Antibody side chains at a helical site on CowN

A phenylalanine on a helix of the N(2)-fixation sustaining protein CowN marked this site, and the heavy-chain loops of the starting antibody Fv gathered around it.

Target sequence: MSNFEIRVNESYESFKNIDCFENACVVIDNMLRVLENPKNMNIYWKKIVPMIPKAYYDRDPKSDTKEELLYLVCSNSFYLDELFEKAEDEQAINALSKCEQECC

Starting Fv: VH: QVQLQQSGPRLVRPSQTLSLTCAISGDSSSSSYVLINWIRQSPSRGLEWLGYTLFGPIVFNDYAVSVKSRITVNPDTSRNQFTLQLNSVTPEDTALYYCARVIKKDRSLYWGQGTLVTVSS VL: QSALTQPASVSGSPGQSITISCTGTSSEDENMELVSWYQQHPDKAPKVLLYYASTRPSGVSSRFSGSKSGNTASLTISGLQAEDQADYHCSSLVFINMYVFGGGTKLTVL

Predicted complex (target, then binder):
Amino acid sequence: MSNFEIRVNESYESFKNIDCFENACVVIDNMLRVLENPKNMNIYWKKIVPMIPKAYYDRDPKSDTKEELLYLVCSNSFYLDELFEKAEDEQAINALSKCEQECC
Amino acid sequence: QVQLQQSGPRLVRPSQTLSLTCAISGDSSSSSYVLINWIRQSPSRGLEWLGYTLFGPIVFNDYAVSVKSRITVNPDTSRNQFTLQLNSVTPEDTALYYCARVIKKDRSLYWGQGTLVTVSS
Amino acid sequence: QSALTQPASVSGSPGQSITISCTGTSSEDENMELVSWYQQHPDKAPKVLLYYASTRPSGVSSRFSGSKSGNTASLTISGLQAEDQADYHCSSLVFINMYVFGGGTKLTVL
Repeated sequence: MSNFEIRVNESYESFKNIDCFENACVVIDNMLRVLENPKNMNIYWKKIVPMIPKAYYDRDPKSDTKEELLYLVCSNSFYLDELFEKAEDEQAINALSKCEQECC
Repeated sequence: QVQLQQSGPRLVRPSQTLSLTCAISGDSSSSSYVLINWIRQSPSRGLEWLGYTLFGPIVFNDYAVSVKSRITVNPDTSRNQFTLQLNSVTPEDTALYYCARVIKKDRSLYWGQGTLVTVSS
Repeated sequence: QSALTQPASVSGSPGQSITISCTGTSSEDENMELVSWYQQHPDKAPKVLLYYASTRPSGVSSRFSGSKSGNTASLTISGLQAEDQADYHCSSLVFINMYVFGGGTKLTVL
């Protein structure tokens, strides 16, 4: 297999490997983990956490609320960026960036 | 410090499209995110939220249901200016139009000076 | 949208304290924790006075204070001054990036 064919195959496989439901779930996983520290919790996040769609808790990519989950992540990126940067949490920052670039 | 500068007054005829701009300067270098809200004010309706533009790695807009079918907001190529367009205007769209920025820590609105729009024959 | 109810007007004399209410509809009292208050002088843009119901930004006089009880937020202006004569607006952040406003209150200083 030539180097060109390897690059083309890697591009196709990278495109095939985008899972926007999983990307959104990983962002919410990190959000909830960061919010376990009371210093990071505030009035805003107390209102957002109950809004997390059922799709997240059921881990069901066929849920009728999966688009709602992705919308929650994409529309909150302003505040999620602040939360993760203040917590200095590189894993969370990277999860948000990946979800934004691939799925928002 | 983020600064907002809005376009000057507009006179628009019914059924036409109003267009107005909001320029942003002095944004923080530590964050690429800008969150702008669009609000209008009239004597009969007071302050009315029209929507928001989140400018991050991608541009994300959402709008109030009352105007969603008629409104768009687009950044210019320099990404320092946003243009709001409202289609098919009527005299009821006469208002003072604001853009307002959000600062992450307080979730409140920091308003531009406003653009007066008059819709009249 | 008038999802928040404010009195149309209030008045007071210099040196008095006045209170302006902002009441949400139905059982949305959790939204009242994200109330902001704005002062608007004639021909000027609104300026933030309080956020998170009671927190003052830097540069805002301590004569302005806020509170929340249930679905009602309140702005109190103590030591009323002539320059306090303005319109006062409350807002709430009800969804992600979505705001609603009160109808506004005209304060007259007699």

That residue, Phe78, lay near the acidic Asp81, Glu82 and Glu100, while the light chain covered Ile43, Tyr44 and Lys47. Binder residues carry H: (heavy) or L: (light), target residues have no prefix, and numbering is sequential along each chain. All structures, and all gains, losses and ties in binding, were computed rather than measured.

Variant 1. The starting design, the first incumbent, received swaps of H:Tyr33 to Asn, H:Arg107 to Lys, L:Leu93 to Val and L:Ile96 to Phe. The tyrosine had touched Phe78 and Glu100, the arginine Glu82, the leucine Tyr44, and the isoleucine Leu72 and Ser75. The set seemed inconsequential for predicted binding and was dropped. In a shifted pose, L:Phe96 reached Met51 and Tyr71 while H:Asn33 lacked the packing on Phe78, so gains may have offset losses.

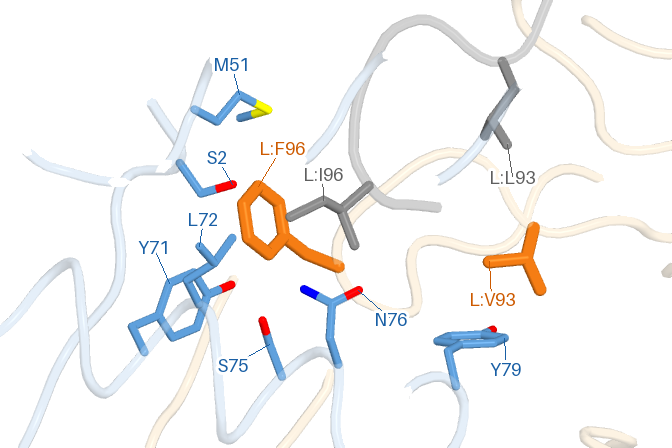
L:Ile96 to Phe and L:Leu93 to Val near Met51, Tyr71 and Tyr79, with old side chains gray, new ones orange and target residues blue. Throughout, dashed lines are the polar contacts of just the one model drawn; the text counts only contacts that most of the models share.

Variant 2. H:Ser32 went to Lys, H:Ile58 to Arg, H:Arg107 to Lys and L:Phe95 to Pro. The serine had lacked a stable partner; the others had met Cys104, Glu82 and Met51, respectively. The combination greatly helped modelled binding and became the incumbent. H:Lys32 formed a salt bridge with Asp81, L:Pro95 settled against Tyr44, Lys47 and Ile48, and the other two positions kept their partners. Charge pairing and a snug proline ring were plausible causes, though neither was isolated here.

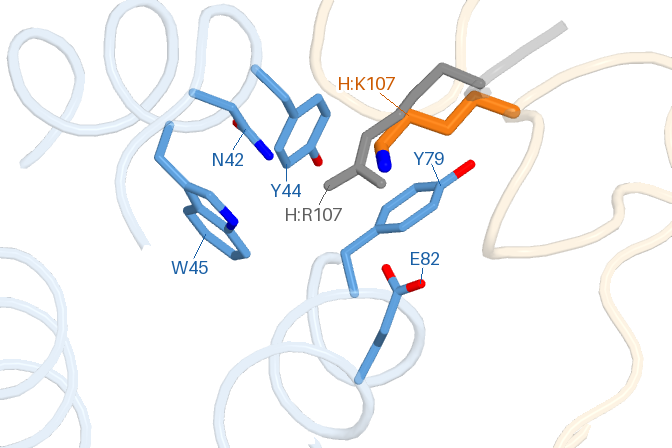
H:Arg107 to Lys beside Tyr44, Tyr79 and Glu82.

Variant 3. H:Lys32, the partner of Asp81, was changed to Asn. Predicted affinity fell sharply, and the lysine stayed. The asparagine hydrogen-bonded to Tyr12 and the Gln101 backbone in a shifted pose that took H:Tyr33 off Ser77, Phe78 and Asp81. A long, positive side chain probably suited this acidic patch better than a short, neutral one.

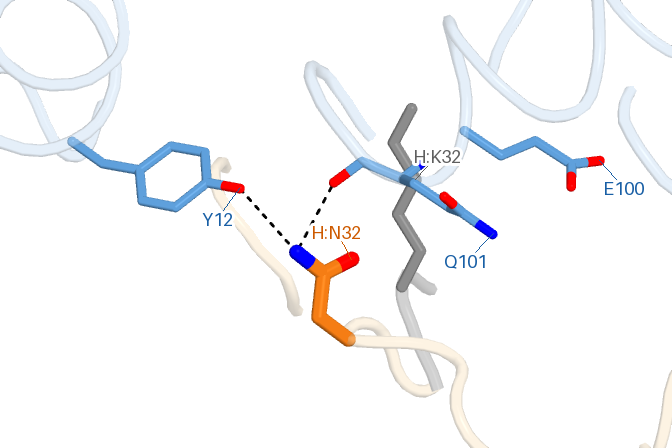
H:Lys32 to Asn near Tyr12 and Gln101, with the old binder laid onto the new pose.

Variant 4. The swaps were H:Leu35 to Met, H:Lys104 to Val, L:Leu34 to His and L:Asn97 to Leu. Both heavy-chain residues had touched Phe78, the lysine also pairing with Asp81; L:Leu34 had covered Ile43, Tyr44 and Lys47, and L:Asn97 had bonded to the Ser75 backbone. The set appeared unfavorable to computed binding and was dropped. Packing on Phe78 survived, but Asp81 lost its bridges to H:Lys104 and H:Lys32, a likely part of the cost.

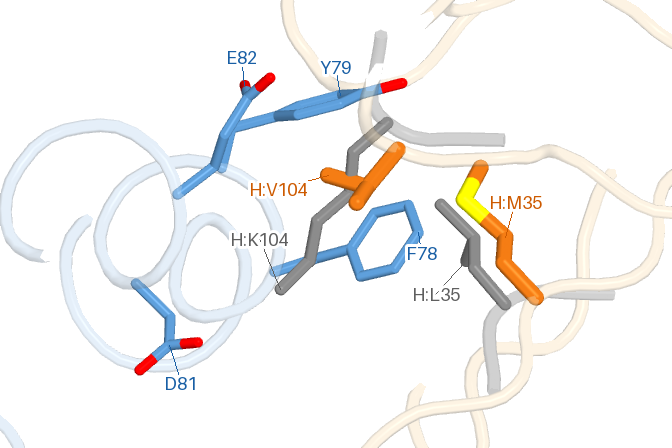
H:Lys104 to Val and H:Leu35 to Met around Phe78, Asp81 and Glu82.

Variant 5. H:Leu35 to Glu and H:Val102 to Met altered residues resting on Phe78, while L:Pro95 to Met altered one against Tyr44, Lys47 and Ile48. Together they badly hurt predicted binding, leaving the incumbent in place. No reliable pose emerged, so contacts could not explain the loss. Burying a carboxylate against Phe78 was one possible cause.

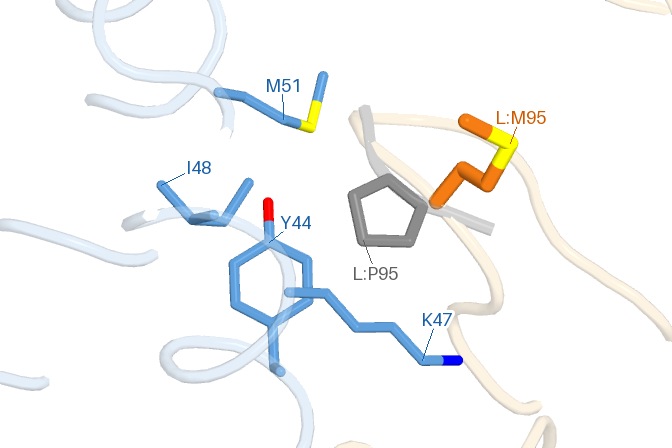
L:Pro95 to Met with Tyr44, Lys47, Ile48 and Met51.

Variant 6. H:Val102 went to Tyr, L:Pro95 to Val and L:Ile96 to Gln. The valine had touched Phe78, the proline the Tyr44 patch, and the isoleucine Met51, Tyr71, Leu72 and Ser75. Expected affinity went down, and the incumbent stood. The pose moved: H:Tyr102 still met Phe78 and L:Gln96 bonded to Ser75, but L:Val95 reached only Met51 and H:Lys32 left Asp81. Extra bulk or the missing proline may have unseated the loops.

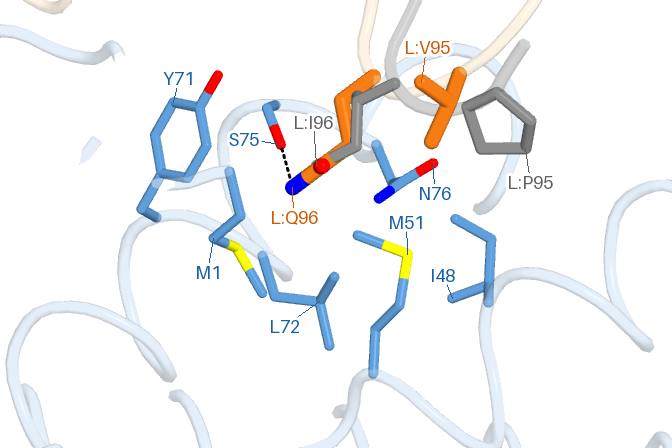
L:Ile96 to Gln and L:Pro95 to Val near Ile48, Met51 and Ser75.

Variant 7. H:Tyr33, which lay across Ser77, Phe78 and Asp81 and hydrogen-bonded to Glu100, was changed to Asp. The swap seemed to matter little to modelled binding and was not kept. The aspartate still touched Phe78 but sat near the like-charged Glu100, and the bridge from H:Lys32 to Asp81 disappeared. New packing by H:Pro57 and H:Phe60 may have compensated; evidently that bridge alone did not explain the lysine's value.

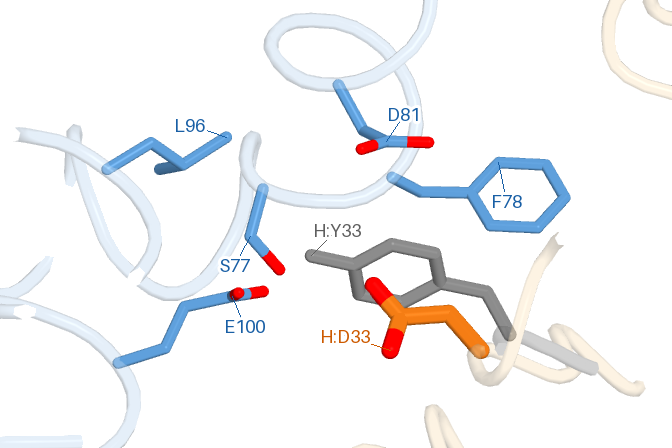
H:Tyr33 to Asp among Phe78, Asp81 and Glu100.

Variant 8. The light chain took L:Asn31 to Asp, L:Leu34 to Tyr and L:Ile96 to Asn. The asparagine had only grazed Lys47, the leucine had covered the Tyr44 patch, and the isoleucine had lain by Met51 and Leu72. The trio helped computed binding and became the incumbent. L:Asp31 formed a salt bridge with Lys47, while L:Tyr34 hydrogen-bonded to Asn42 and L:Asn96 to Asn76. Matching these polar groups probably helped, though the credit could not be divided.

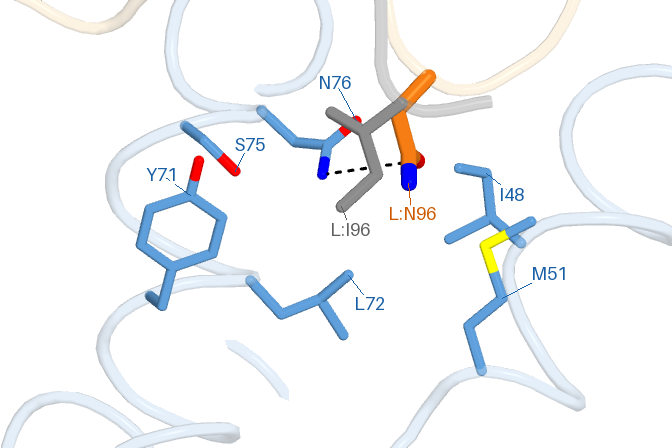
L:Ile96 to Asn beside Leu72, Ser75 and Asn76.

Variant 9. H:Pro57 went to Asp, H:Phe60 to Thr and L:Tyr34 to Asp. The proline had touched Glu100 and Cys104, the phenylalanine Tyr71, Cys74 and Ser75, and the tyrosine Asn42 and Tyr44. Predicted affinity held steady, so the incumbent remained. H:Thr60 and L:Asp34 scarcely reached the target, but H:Asp57 bonded to Ser97 and, through its backbone, to the like-charged Glu100. New hydrogen bonds perhaps balanced the lost packing.

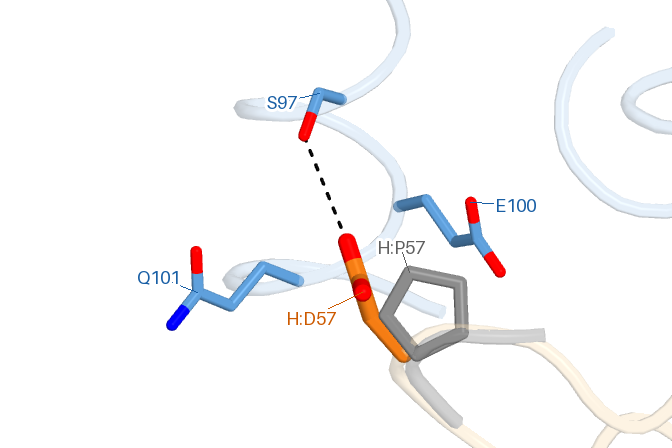
H:Pro57 to Asp near Ser97, Glu100 and Gln101, with the old binder laid onto the new pose.

Variant 10. The swaps were H:Tyr33 to Lys, H:Leu35 to Ala, H:Val102 to Thr and L:Leu93 to Val. The heavy-chain residues had all bordered Phe78, and L:Leu93 had touched Tyr44 and Tyr79. The set looked unfavorable to predicted binding and was dropped. H:Lys33 bridged to Asp81 and Glu100, while H:Lys32 lost a bridge to Glu100. The smaller residues still reached the aromatic rings but probably enclosed them less well.

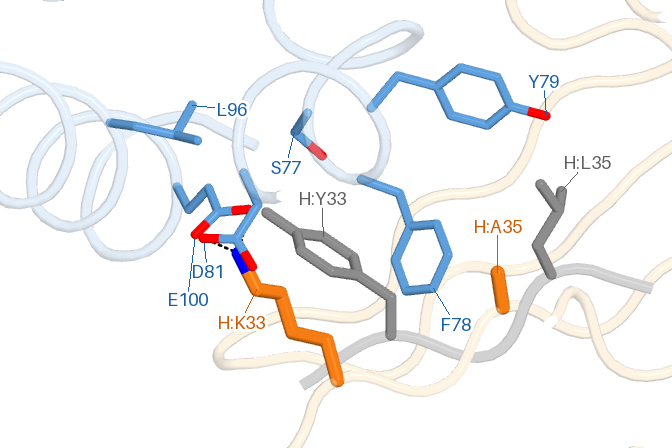
H:Tyr33 to Lys and H:Leu35 to Ala around Phe78, Asp81 and Glu100.

Variant 11. L:Asp29, which had no lasting target contact, was changed to Ile. This neither helped nor hurt modelled binding and was not carried forward. The pose shifted and H:Tyr33 traded partners, but the isoleucine also stayed clear of the target, which likely explained the tolerance.

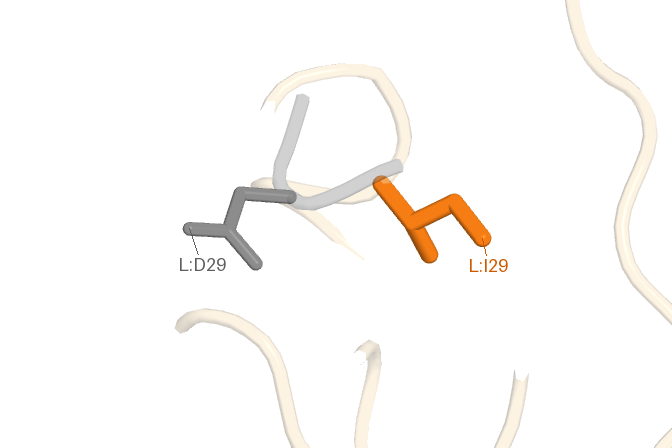
L:Asp29 to Ile, with the old binder laid onto the new pose and no target residue close enough to draw.

Variant 12. L:Glu33 was changed to Met; it had touched Asn42, Ile43 and Tyr44 and bonded to the Ile43 backbone. Computed affinity rose slightly, making this the incumbent. The methionine lay along Ile43, Tyr44 and Lys47, and elsewhere H:Lys32 exchanged Glu100 for Glu85. A flexible, nonpolar chain may have fitted these hydrocarbon surfaces a little better than a carboxylate.

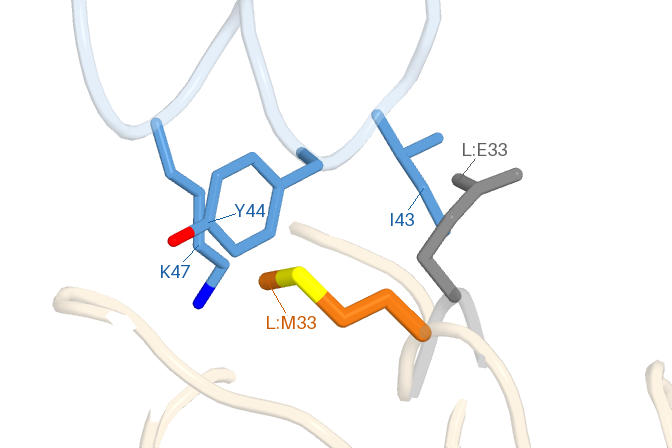
L:Glu33 to Met by Ile43, Tyr44 and Lys47, with the old binder laid onto the new pose.

Variant 13. H:Ser31 went to Asn, H:Tyr33 to Asn, L:Met33 to Glu and L:Leu93 to Val. The serine had lacked a regular partner, the tyrosine had touched Phe78, Asp81 and Glu100, and both light-chain residues had met Tyr44. The set appeared to weaken predicted binding and was dropped. In a shifted pose, H:Asn33 held only the Glu100 backbone, L:Glu33 turned to Asn42 and Lys86, and H:Lys32 lost Asp81 and Glu85. Lost packing and charge pairing may both have contributed.

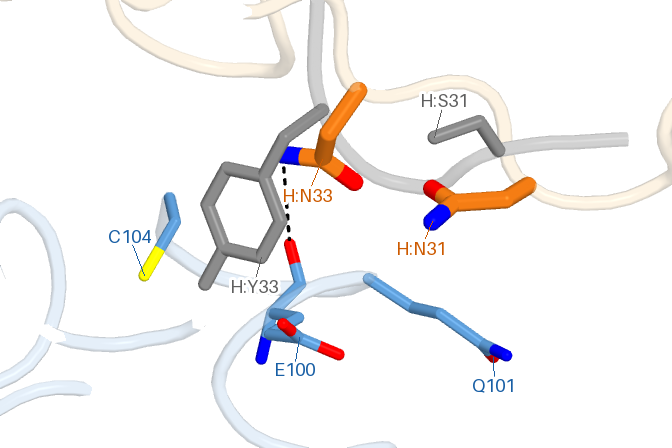
H:Tyr33 to Asn and H:Ser31 to Asn with Glu100, Gln101 and Cys104, the old binder laid onto the new pose.

Variant 14. H:Phe60, resting on Tyr71, Cys74 and Ser75, was changed to Gln. Modelled binding neither gained nor suffered, and the incumbent stayed. The glutamine hydrogen-bonded to Ser77 and the Cys74 backbone, apparently a fair exchange for aromatic packing.

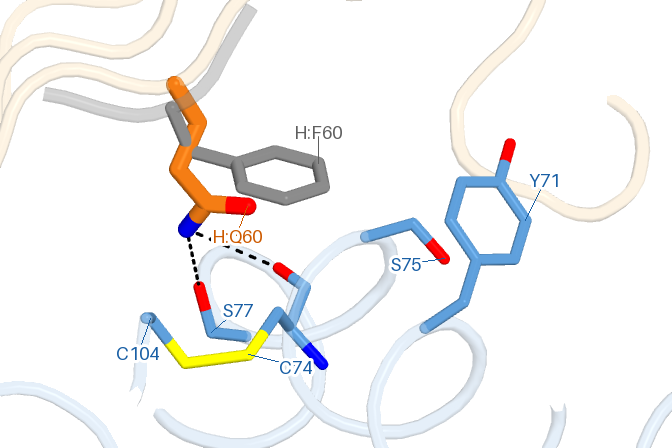
H:Phe60 to Gln near Tyr71, Cys74 and Ser77.

The best design was variant 12, which also carried the swaps of variants 2 and 8 and was predicted to bind far better than the start.

Final Fv: VH: QVQLQQSGPRLVRPSQTLSLTCAISGDSSSSKYVLINWIRQSPSRGLEWLGYTLFGPRVFNDYAVSVKSRITVNPDTSRNQFTLQLNSVTPEDTALYYCARVIKKDKSLYWGQGTLVTVSS VL: QSALTQPASVSGSPGQSITISCTGTSSEDEDMMYVSWYQQHPDKAPKVLLYYASTRPSGVSSRFSGSKSGNTASLTISGLQAEDQADYHCSSLVPNNMYVFGGGTKLTVL

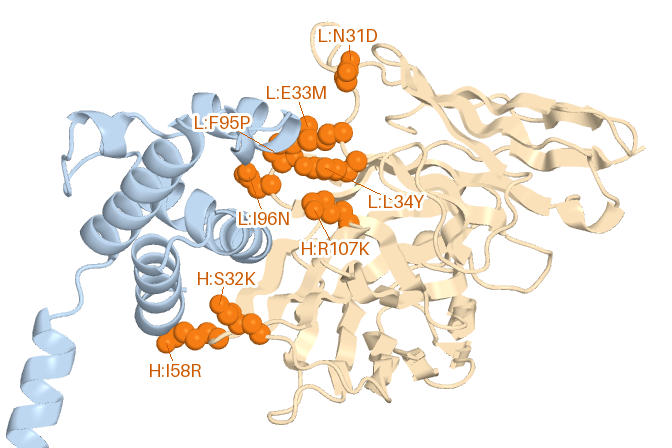
The final complex, with the target pale blue, the binder pale orange and side chains that differ from the start as orange spheres.

The predictions favored a nonpolar collar around Phe78, formed by H:Leu35, H:Leu54 and H:Val102, with positive side chains facing the nearby acids. H:Lys32 paired with Asp81 and Glu85, H:Lys104 with Asp81, and H:Lys107 with Glu82; only H:Lys32 was tested alone. On the light chain, they favored nonpolar packing over the Tyr44 patch, from L:Met33 and probably L:Pro95, together with polar groups at L:Asp31, L:Tyr34 and L:Asn96, which were supported only as a set. Individually, H:Tyr33 tolerated Asp, H:Phe60 tolerated Gln and L:Asp29 tolerated Ile. The predictions argued most clearly against a short, neutral residue in place of H:Lys32. On evidence from combined swaps, they also discouraged neutralizing H:Lys104, replacing L:Pro95, and shrinking, enlarging or charging the collar around Phe78.